Substitutions in a nanobody directed against an MmcQ/YjbR family protein

The target was an MmcQ/YjbR family DNA-binding protein from Bacteroidota, or possibly one domain of it. Its site combined aromatic and aliphatic residues on strands, a proline-containing loop and lysines on helices.

Target sequence: MDIEAARTTTLAHFVAEEYDHFGRIAYRIPPKKAGGKPGRTFLTLWPDTGYAVLMLDADLQAGLLDHPSGAFGPHPSKWGAKGATIMLLEKVNVKIFHEAVGIAHAHAKR

Starting nanobody: QVQLVESGGGLVQAGGSLRLSCAASGSVSNIYSMGWYRQAPGKQRELVAAISSGGNINYADSVKGRFTLSRDNAKNTVYLQMNSLKPEDTAVYYCNVLDRGFYWGQGTQVTVSS

Here is the predicted structure of the unmutated complex.
């Protein structure tokens, strides 16, 4: 799938606030009250590379790394060891995307 | 379809040095990241060092100041200079390339004896 489909799927299925993060499209848990502090970011989309980053912990990441799609890998930074996970949008359909983002969204609400 | 050729592992005494090399070939279109991960027995694979297409280098805290990653863009090759090696650096070291896919080398053993 592409970036536009990822944006559409995210906003259609998850309670999220979209914002710009240095040219990346980012999604965070919205504030509980209008004008309040936003929750944690759970997803970023990278238009230049065509991949997404899921904000997970190490245990949730481990559950995705052997996914049959081959779409998931640790982010190549020190945050990757803490659970930041690349999802290759080119290798996922809407169903796989929705399931993976759902894991990150639920994680961000805890 | 990217092929990775790793070299440079082996056995070394504590305090010694090794240099790892990883060359990417084949259908390389846009390499977003190249680097090294390692995995010791019973542990998860962890980042050692990686360089992005923009030249930013990320090191694991445990190797900062001892390991140096460098890249030859013309050859699509990264080098890991490992100095002041410690027994806890003993692991299988895997080259990783991220472009339109995740590509992993077969791994090279690094063993640091006390």
């Amino acid at each position: 799938m592409d970036i536009e489909a990822a944006r559409t799927t995210t906003l259609a299925h998850f309670v999220a606030e979209e914002y710009d993060h240095f040219g990346r499209i980012a999604y965070r848990i919205p504030p509980k009250k209008a004008g309040g502090k936003p929750g944690r970011t759970f997803l970023t989309l990278w238009p230049d590379t065509g991949y997404a980053v899921l904000m997970l912990d190490a245990d949730l990441q481990a559950g995705l790394l052997d996914h049959p799609s081959g779409a998931f890998g640790p982010h190549p930074s020190k945050w990757g060891a803490k659970g930041a996970t690349i999802m290759l949008l080119e290798k996922v359909n809407v169903k796989i995307f929705h399931e993976a983002v759902g894991i990150a969204h639920a994680h961000a609400k805890r | 379809q990217v092929q990775l050729v790793e070299s440079g592992g082996g056995l070394v005494q504590a305090g010694g040095s090794l240099r790892l090399s990883c060359a990417a070939s084949g259908s390389v279109s846009n390499i977003y990241s190249m680097g090294w991960y390692r995995q010791a027995p019973g542990k998860q694979r962890e980042l050692v060092a990686a360089i992005s297409s923009g030249g930013n280098i990320n090191y694991a805290d445990s190797v900062k100041g001892r390991f140096t990653l460098s890249r030859d863009n013309a050859k699509n090759t990264v080098y890991l200079q490992m100095n002041s090696l410690k027994p806890e650096d003993t692991a299988v070291y895997y080259c990783n390339v991220l472009d339109r896919g995740f590509y992993w080398g077969q791994g090279t053993q690094v063993t640091v004896s006390s």

All structures and outcomes were computed, and none was measured in an assay. Residues are numbered sequentially along each chain, without an antibody numbering scheme. Each step modified the nanobody's parent sequence, the best design up to that point, and was compared with it.

1. Tyr32→Arg in CDR1 was paired with Asn58→Asp in CDR2; the old residues lay against target Thr49 and Ser77, respectively. For this variant, predicted binding persisted essentially unchanged, and the parent sequence was kept. Both contacts survived, Asp58 also reached target Lys78, and binder Leu98 met target Pro76, without evident net benefit.

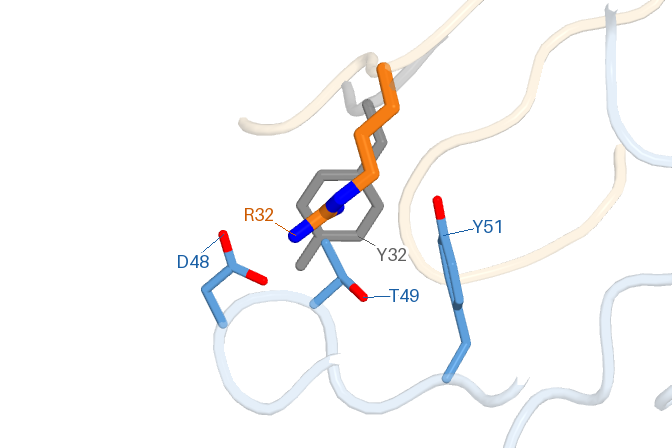
Tyr32→Arg near target Asp48, Thr49 and Tyr51, with the old side chain gray, the new one orange and target residues blue. These views use one predicted model apiece and draw its polar contacts as dashes; the text follows the consensus of the predictions, so the two can differ.

2. Gly101→Leu and Phe102→Tyr altered CDR3, where Gly101 grazed target Leu88 and Lys91, and Phe102 rested on target Phe72, Gly73, Ile86 and Leu88. With these made, the binder was predicted to bind worse, and both were discarded. No reliable pose emerged. Either added bulk at 101 or a hydroxyl on a nonpolar patch could have been responsible.

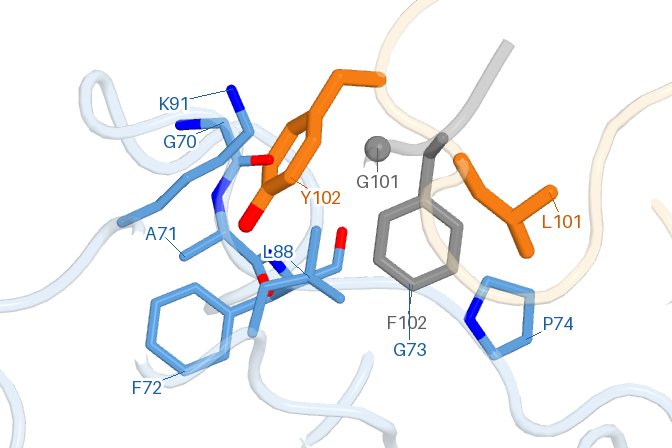
Gly101→Leu and Phe102→Tyr, overlaid on the parent pose, near target Phe72, Gly73, Leu88 and Lys91.

3. Tyr32→Thr removed the ring that contacted target Thr49. In this binder, the substitution did not appreciably alter predicted binding and was not retained. Thr32 hydrogen-bonded to target Tyr51, perhaps offsetting the lost packing.

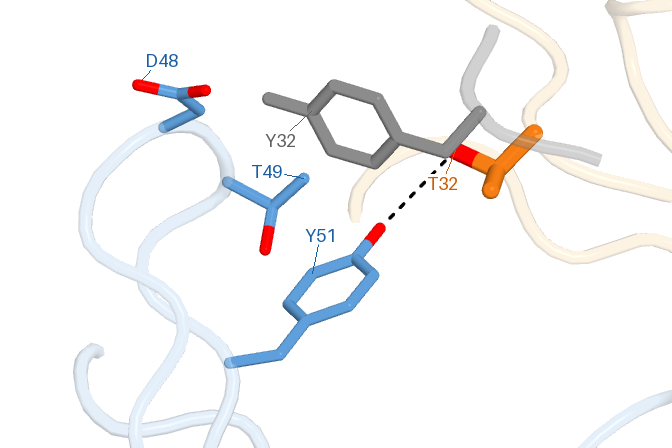
Tyr32→Thr beside target Asp48, Thr49 and Tyr51.

4. Arg100→Asn replaced the CDR3 residue that formed a salt bridge with target Glu90. With it in place, the modelled binder appeared to underperform the parent sequence, which stood. Its placement became uncertain, plausibly because the short, neutral amide could not replace the charge pair.

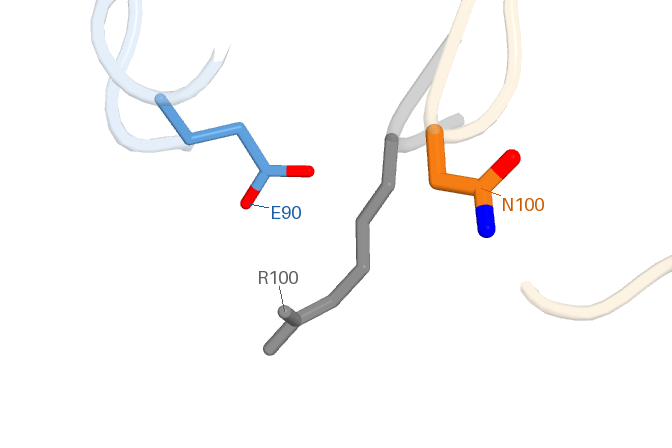
Arg100→Asn near target Glu90.

5. Ser53→Arg in CDR2 and Asp99→Ser in CDR3 changed residues with no consistent target contact. The predicted result was a gain in affinity, and the variant became the parent sequence. Arg53 remained unengaged, Ser99 brushed target Leu88, and binder Arg100 added packing to its salt bridge with target Glu90. A more positive binder may have suited that glutamate, but neither substitution was tested alone.

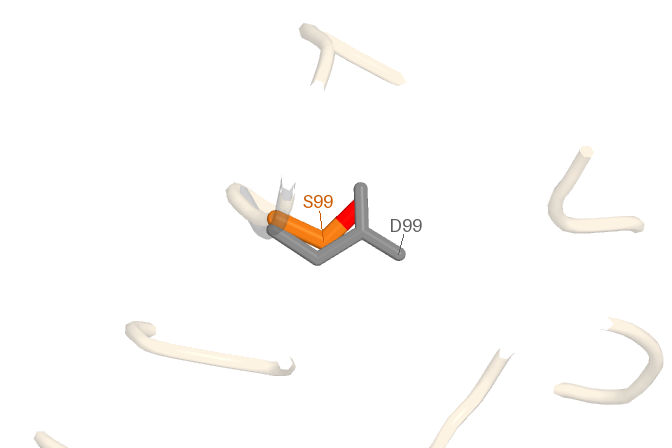
Asp99→Ser, with no target residue close enough to be drawn.

6. Gly54→Ser, Ser99→Asp and Arg100→Asn came together. Gly54 had no stable contact, Ser99 brushed target Leu88, and Arg100 paired with target Glu90. Against the parent sequence, the variant was predicted to bind far more weakly and was dropped. It could not be placed with confidence. Losing the salt bridge while restoring a negative charge was a likely cause, although Ser54 may have contributed.

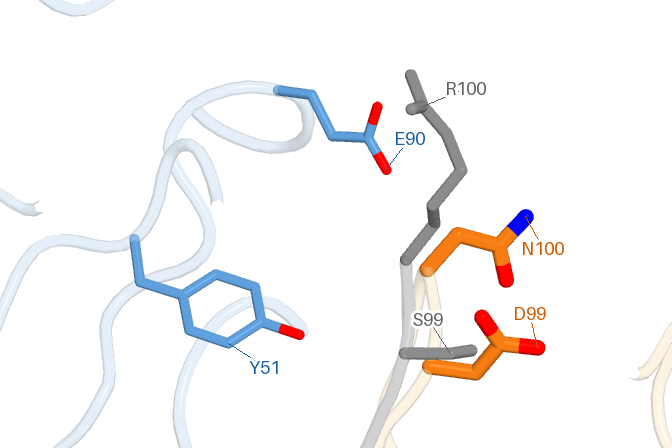
Ser99→Asp and Arg100→Asn near target Tyr51 and Glu90.

7. Arg100→Phe put an aromatic ring in place of the partner of target Glu90. Predicted binding deteriorated sharply, and arginine was kept. No dependable pose was found, suggesting that hydrophobic bulk could not stand in for the charge pair.

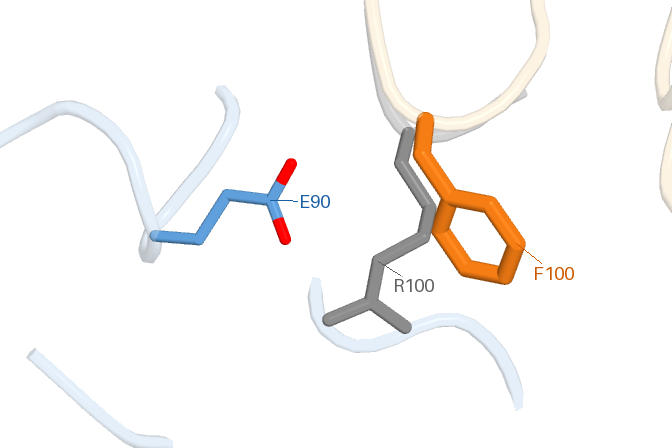
Arg100→Phe near target Glu90.

8. Gly101→Tyr and Phe102→Ala shifted the aromatic ring one position back, from the residue covering the target's Phe72 patch to the one skimming target Leu88 and Lys91. The binder was predicted to bind much worse, and the pair was rejected. The pose was unresolved. Alanine probably left the patch uncovered, though tyrosine may also have crowded the loop.

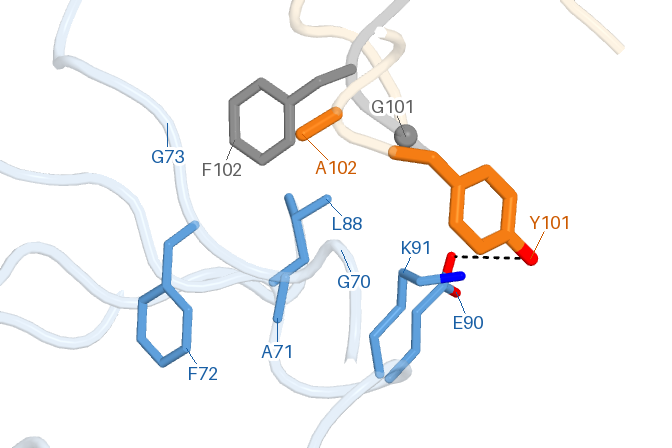
Gly101→Tyr and Phe102→Ala near target Phe72, Gly73, Leu88 and Lys91.

9. Phe102→Met changed only the side chain lying across target Phe72, Gly73, Ile86 and Leu88. It greatly reduced predicted binding and was not adopted. With no trustworthy pose to inspect, the inference was that a flexible hydrophobic chain could not replace a flat ring.

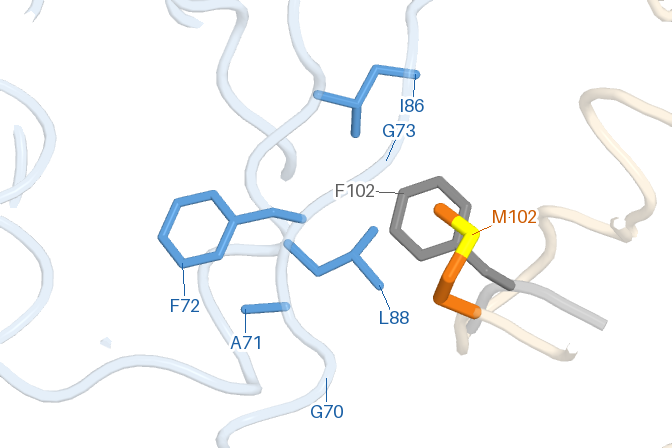
Phe102→Met among target Phe72, Gly73, Ile86 and Leu88.

10. Tyr32→Arg, Asn58→Asp and Arg100→Asn replaced residues touching target Thr49, Ser77 and Glu90, respectively. The modelled variant appeared to match the parent sequence, which was retained. Asn100 made only glancing contacts, but Arg32 took over the salt bridge to target Glu90, touched Tyr51 and hydrogen-bonded to the Thr49 backbone. Asp58 bonded to the backbone of target Lys78. These additions may have compensated for the loss of Arg100.

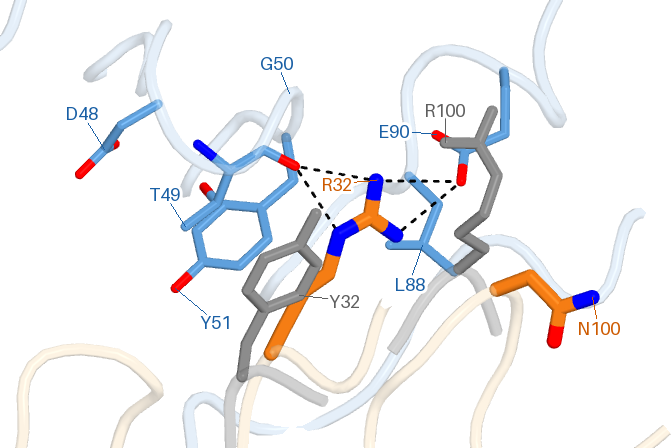
Tyr32→Arg and Arg100→Asn near target Thr49, Tyr51 and Glu90.

11. Asn58→Asp was made alone, at the residue resting on target Ser77. The calculation indicated a gain in affinity, and the substitution was carried forward. Asp58 kept that contact and hydrogen-bonded to the backbone of target Lys78, while binder Leu98 met target Pro76. A carboxylate probably suited both the backbone amide and the nearby positive charge.

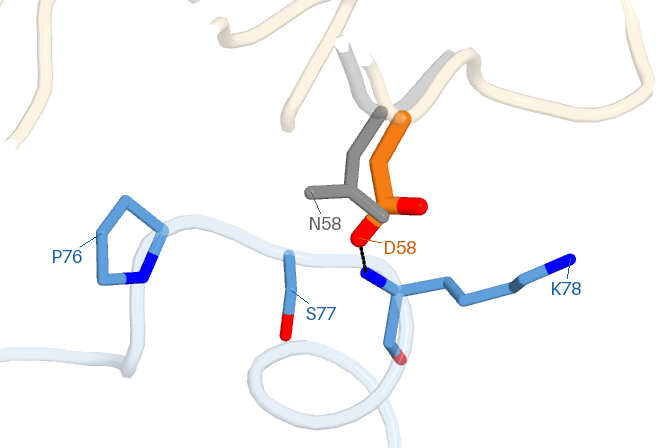
Asn58→Asp beside target Pro76, Ser77 and Lys78.

12. Phe102→Gln placed an amide where the ring had covered target Phe72, Gly73, Ile86 and Leu88. The variant was predicted to bind far more weakly than the parent sequence and was set aside. It had no well-defined pose, consistent with a polar group being ill suited to this nonpolar surface.

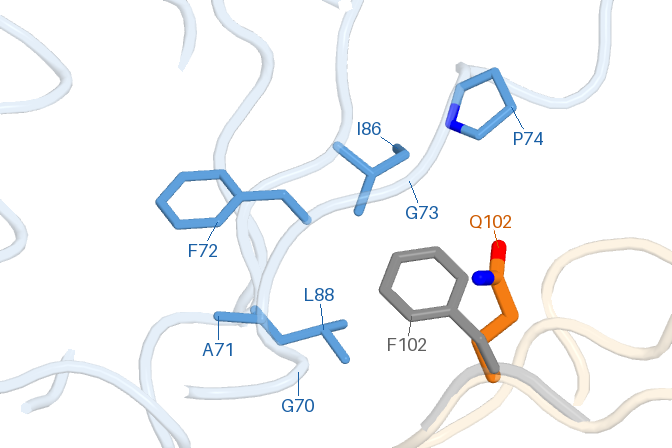
Phe102→Gln, overlaid on the parent pose, near target Phe72, Gly73, Ile86 and Leu88.

13. Ser52→Ile enlarged a CDR2 residue that had no persistent target contact. Predicted binding improved, and the variant became the parent sequence. Ile52 settled against target Pro76, probably supplying nonpolar surface for the proline ring. Binder Tyr32 and Asp58 also gained packing with target Tyr51 and Lys78, respectively.

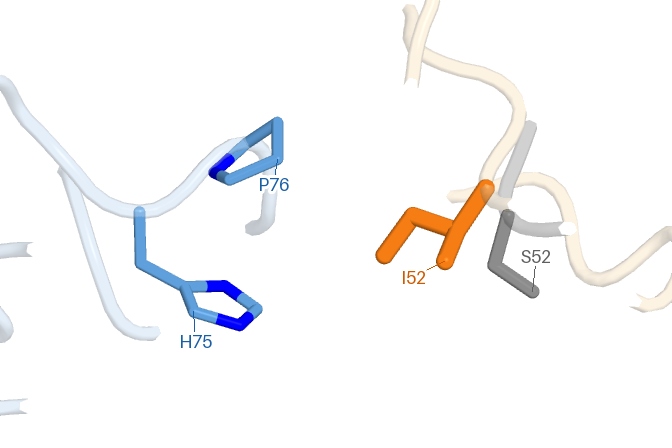
Ser52→Ile beside target His75 and Pro76.

14. Asn56→Ser, Arg100→Asn and Gly101→Asp were combined. Asn56 had no regular partner, Arg100 paired with target Glu90, and Gly101 grazed target Leu88 and Lys91. The binder was predicted to bind better, and all three were carried forward. Ser56 stayed unengaged and Asn100 only skimmed target Leu88, but Asp101 formed a salt bridge with target Lys91. Binder Tyr32 left target Thr49, reaching Trp46 and hydrogen-bonding to His75. The new charge pair plausibly replaced the old one, although no substitution was isolated.

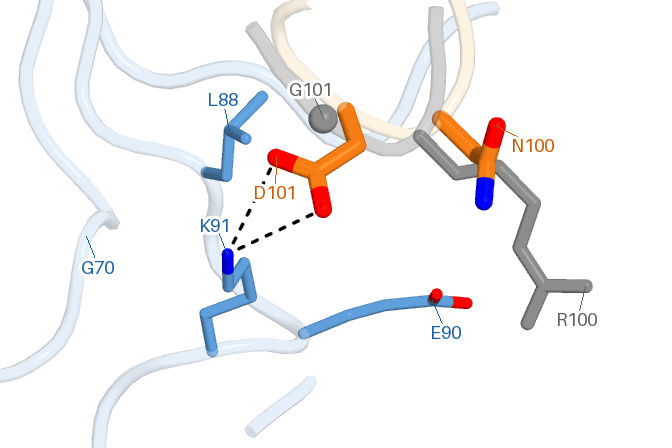
Arg100→Asn and Gly101→Asp near target Leu88, Glu90 and Lys91.

15. Tyr32→Lys accompanied Asp58→Thr. Tyr32 had contacted target Trp46, Tyr51, His75 and Pro76, while Asp58 held target Ser77 and Lys78. Together they greatly reduced predicted binding, and neither was kept. Lys32 formed a salt bridge with target Glu90 and bonded to the Thr49 backbone, but Thr58 touched only Ser77. Binder Asp61 lost its salt bridge to target Lys78, and binder Ser33 and Tyr37 lost target Pro76 and Pro74. Loosening along this loop probably outweighed the new contacts.

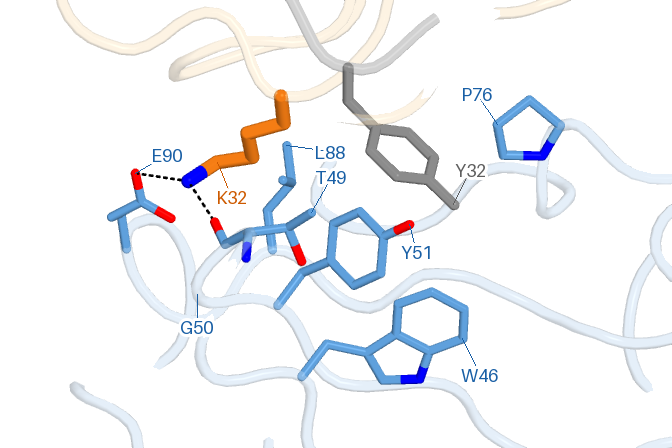
Tyr32→Lys near target Trp46, Thr49, Tyr51, Pro76 and Glu90.

16. Leu98→Met and Ser99→Tyr altered CDR3, where Leu98 lay against target Tyr51 and Pro76, and the Ser99 backbone hydrogen-bonded to Tyr51. The modelled variant fell far short of the parent sequence and was discarded. The backbone bond survived, Met98 exchanged target Pro76 for Ile86, and binder Asp101 lost its packing against target Lys91. These modest shifts did not fully explain so large a decline.

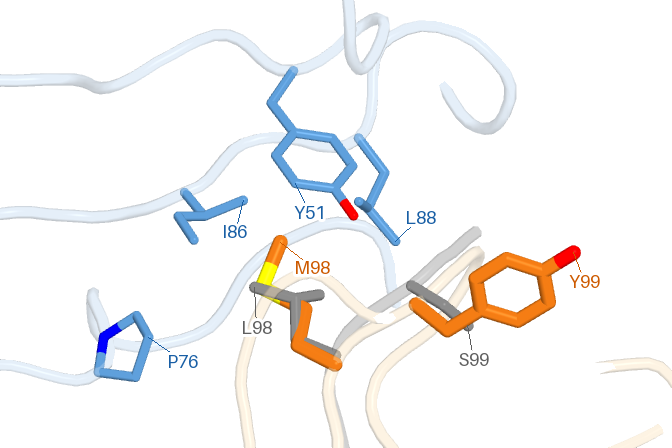
Leu98→Met and Ser99→Tyr near target Tyr51, Pro76, Ile86 and Leu88.

17. Phe102→Leu offered target Phe72, Gly73, Ile86 and Leu88 a branched chain instead of the ring. The prediction was a large loss in affinity, so phenylalanine remained. No convincing pose resulted. As with methionine, hydrophobicity seemed insufficient without the ring's size and shape.

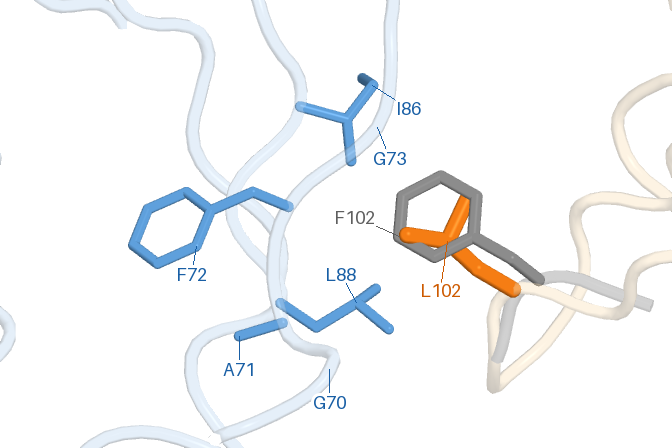
Phe102→Leu among target Phe72, Gly73, Ile86 and Leu88.

18. Ser33→Ile in CDR1 was combined with the reversions Asn100→Arg and Asp101→Gly. Ser33 had touched target Pro76, Asn100 had skimmed Leu88, and Asp101 had paired with Lys91. The variant was predicted to bind far more weakly than the parent sequence and was rejected. Its pose was indeterminate. Since Arg100 and Gly101 had been compatible with earlier poses, crowding by Ile33 was a possible cause, alongside the lost salt bridge.

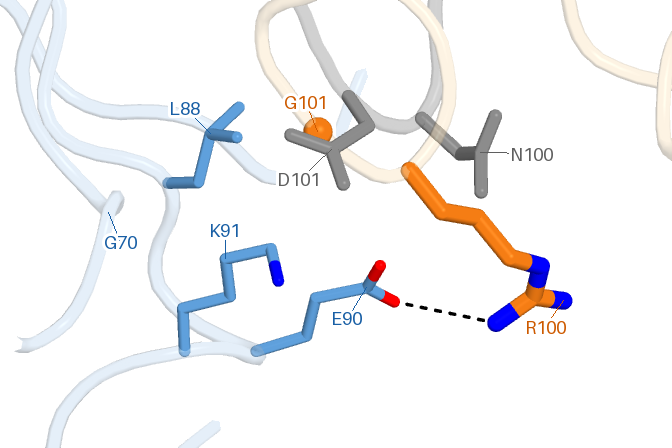
Asn100→Arg and Asp101→Gly near target Leu88, Glu90 and Lys91.

The best design overall came from step 14 and carried Ser52→Ile, Ser53→Arg, Asn56→Ser, Asn58→Asp, Asp99→Ser, Arg100→Asn and Gly101→Asp. It was predicted to bind far better than the starting nanobody, with a confidently modelled interface.

Final sequence: QVQLVESGGGLVQAGGSLRLSCAASGSVSNIYSMGWYRQAPGKQRELVAAIIRGGSIDYADSVKGRFTLSRDNAKNTVYLQMNSLKPEDTAVYYCNVLSNDFYWGQGTQVTVSS

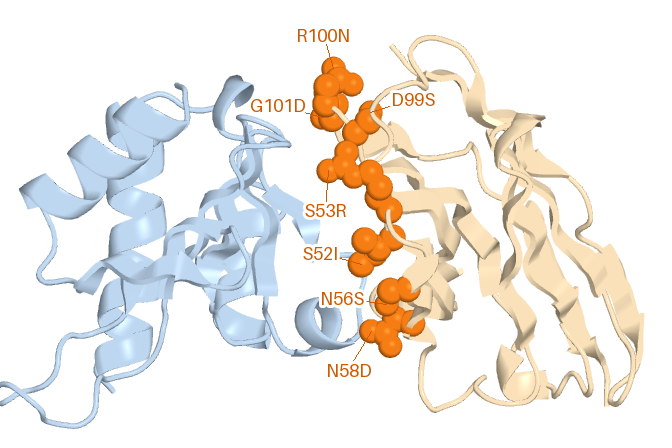
The final complex, with the target pale blue, the binder pale orange and side chains differing from the start shown as orange spheres.

The predictions favored, most consistently, phenylalanine at binder position 102, over target Phe72, Gly73, Ile86 and Leu88. Every variant lacking it fared worse, including single changes to methionine, glutamine and leucine. Around target Tyr51 and Pro76, they favored Tyr32 and Leu98, supported by the small Ser33 and Ala50 and the backbone of Ser99, while framework Tyr37 and Leu47 met target Pro74 and Ser77. Isoleucine was preferred to serine at 52, although its contact with target Pro76 was not evident in the final model.

They also favored acidic partners for the target's lysines: Asp58 and Asp61 at Lys78, and Asp101 at Lys91. Arg100 was dispensable only in variants that gained another salt bridge, to target Glu90 or Lys91. The changes to avoid were replacing Phe102, removing that charge pair without compensation and, less certainly because they were tested only in combinations, exchanging Tyr32 and Asp58 once their contacts had formed or adding bulk at positions 33 and 99.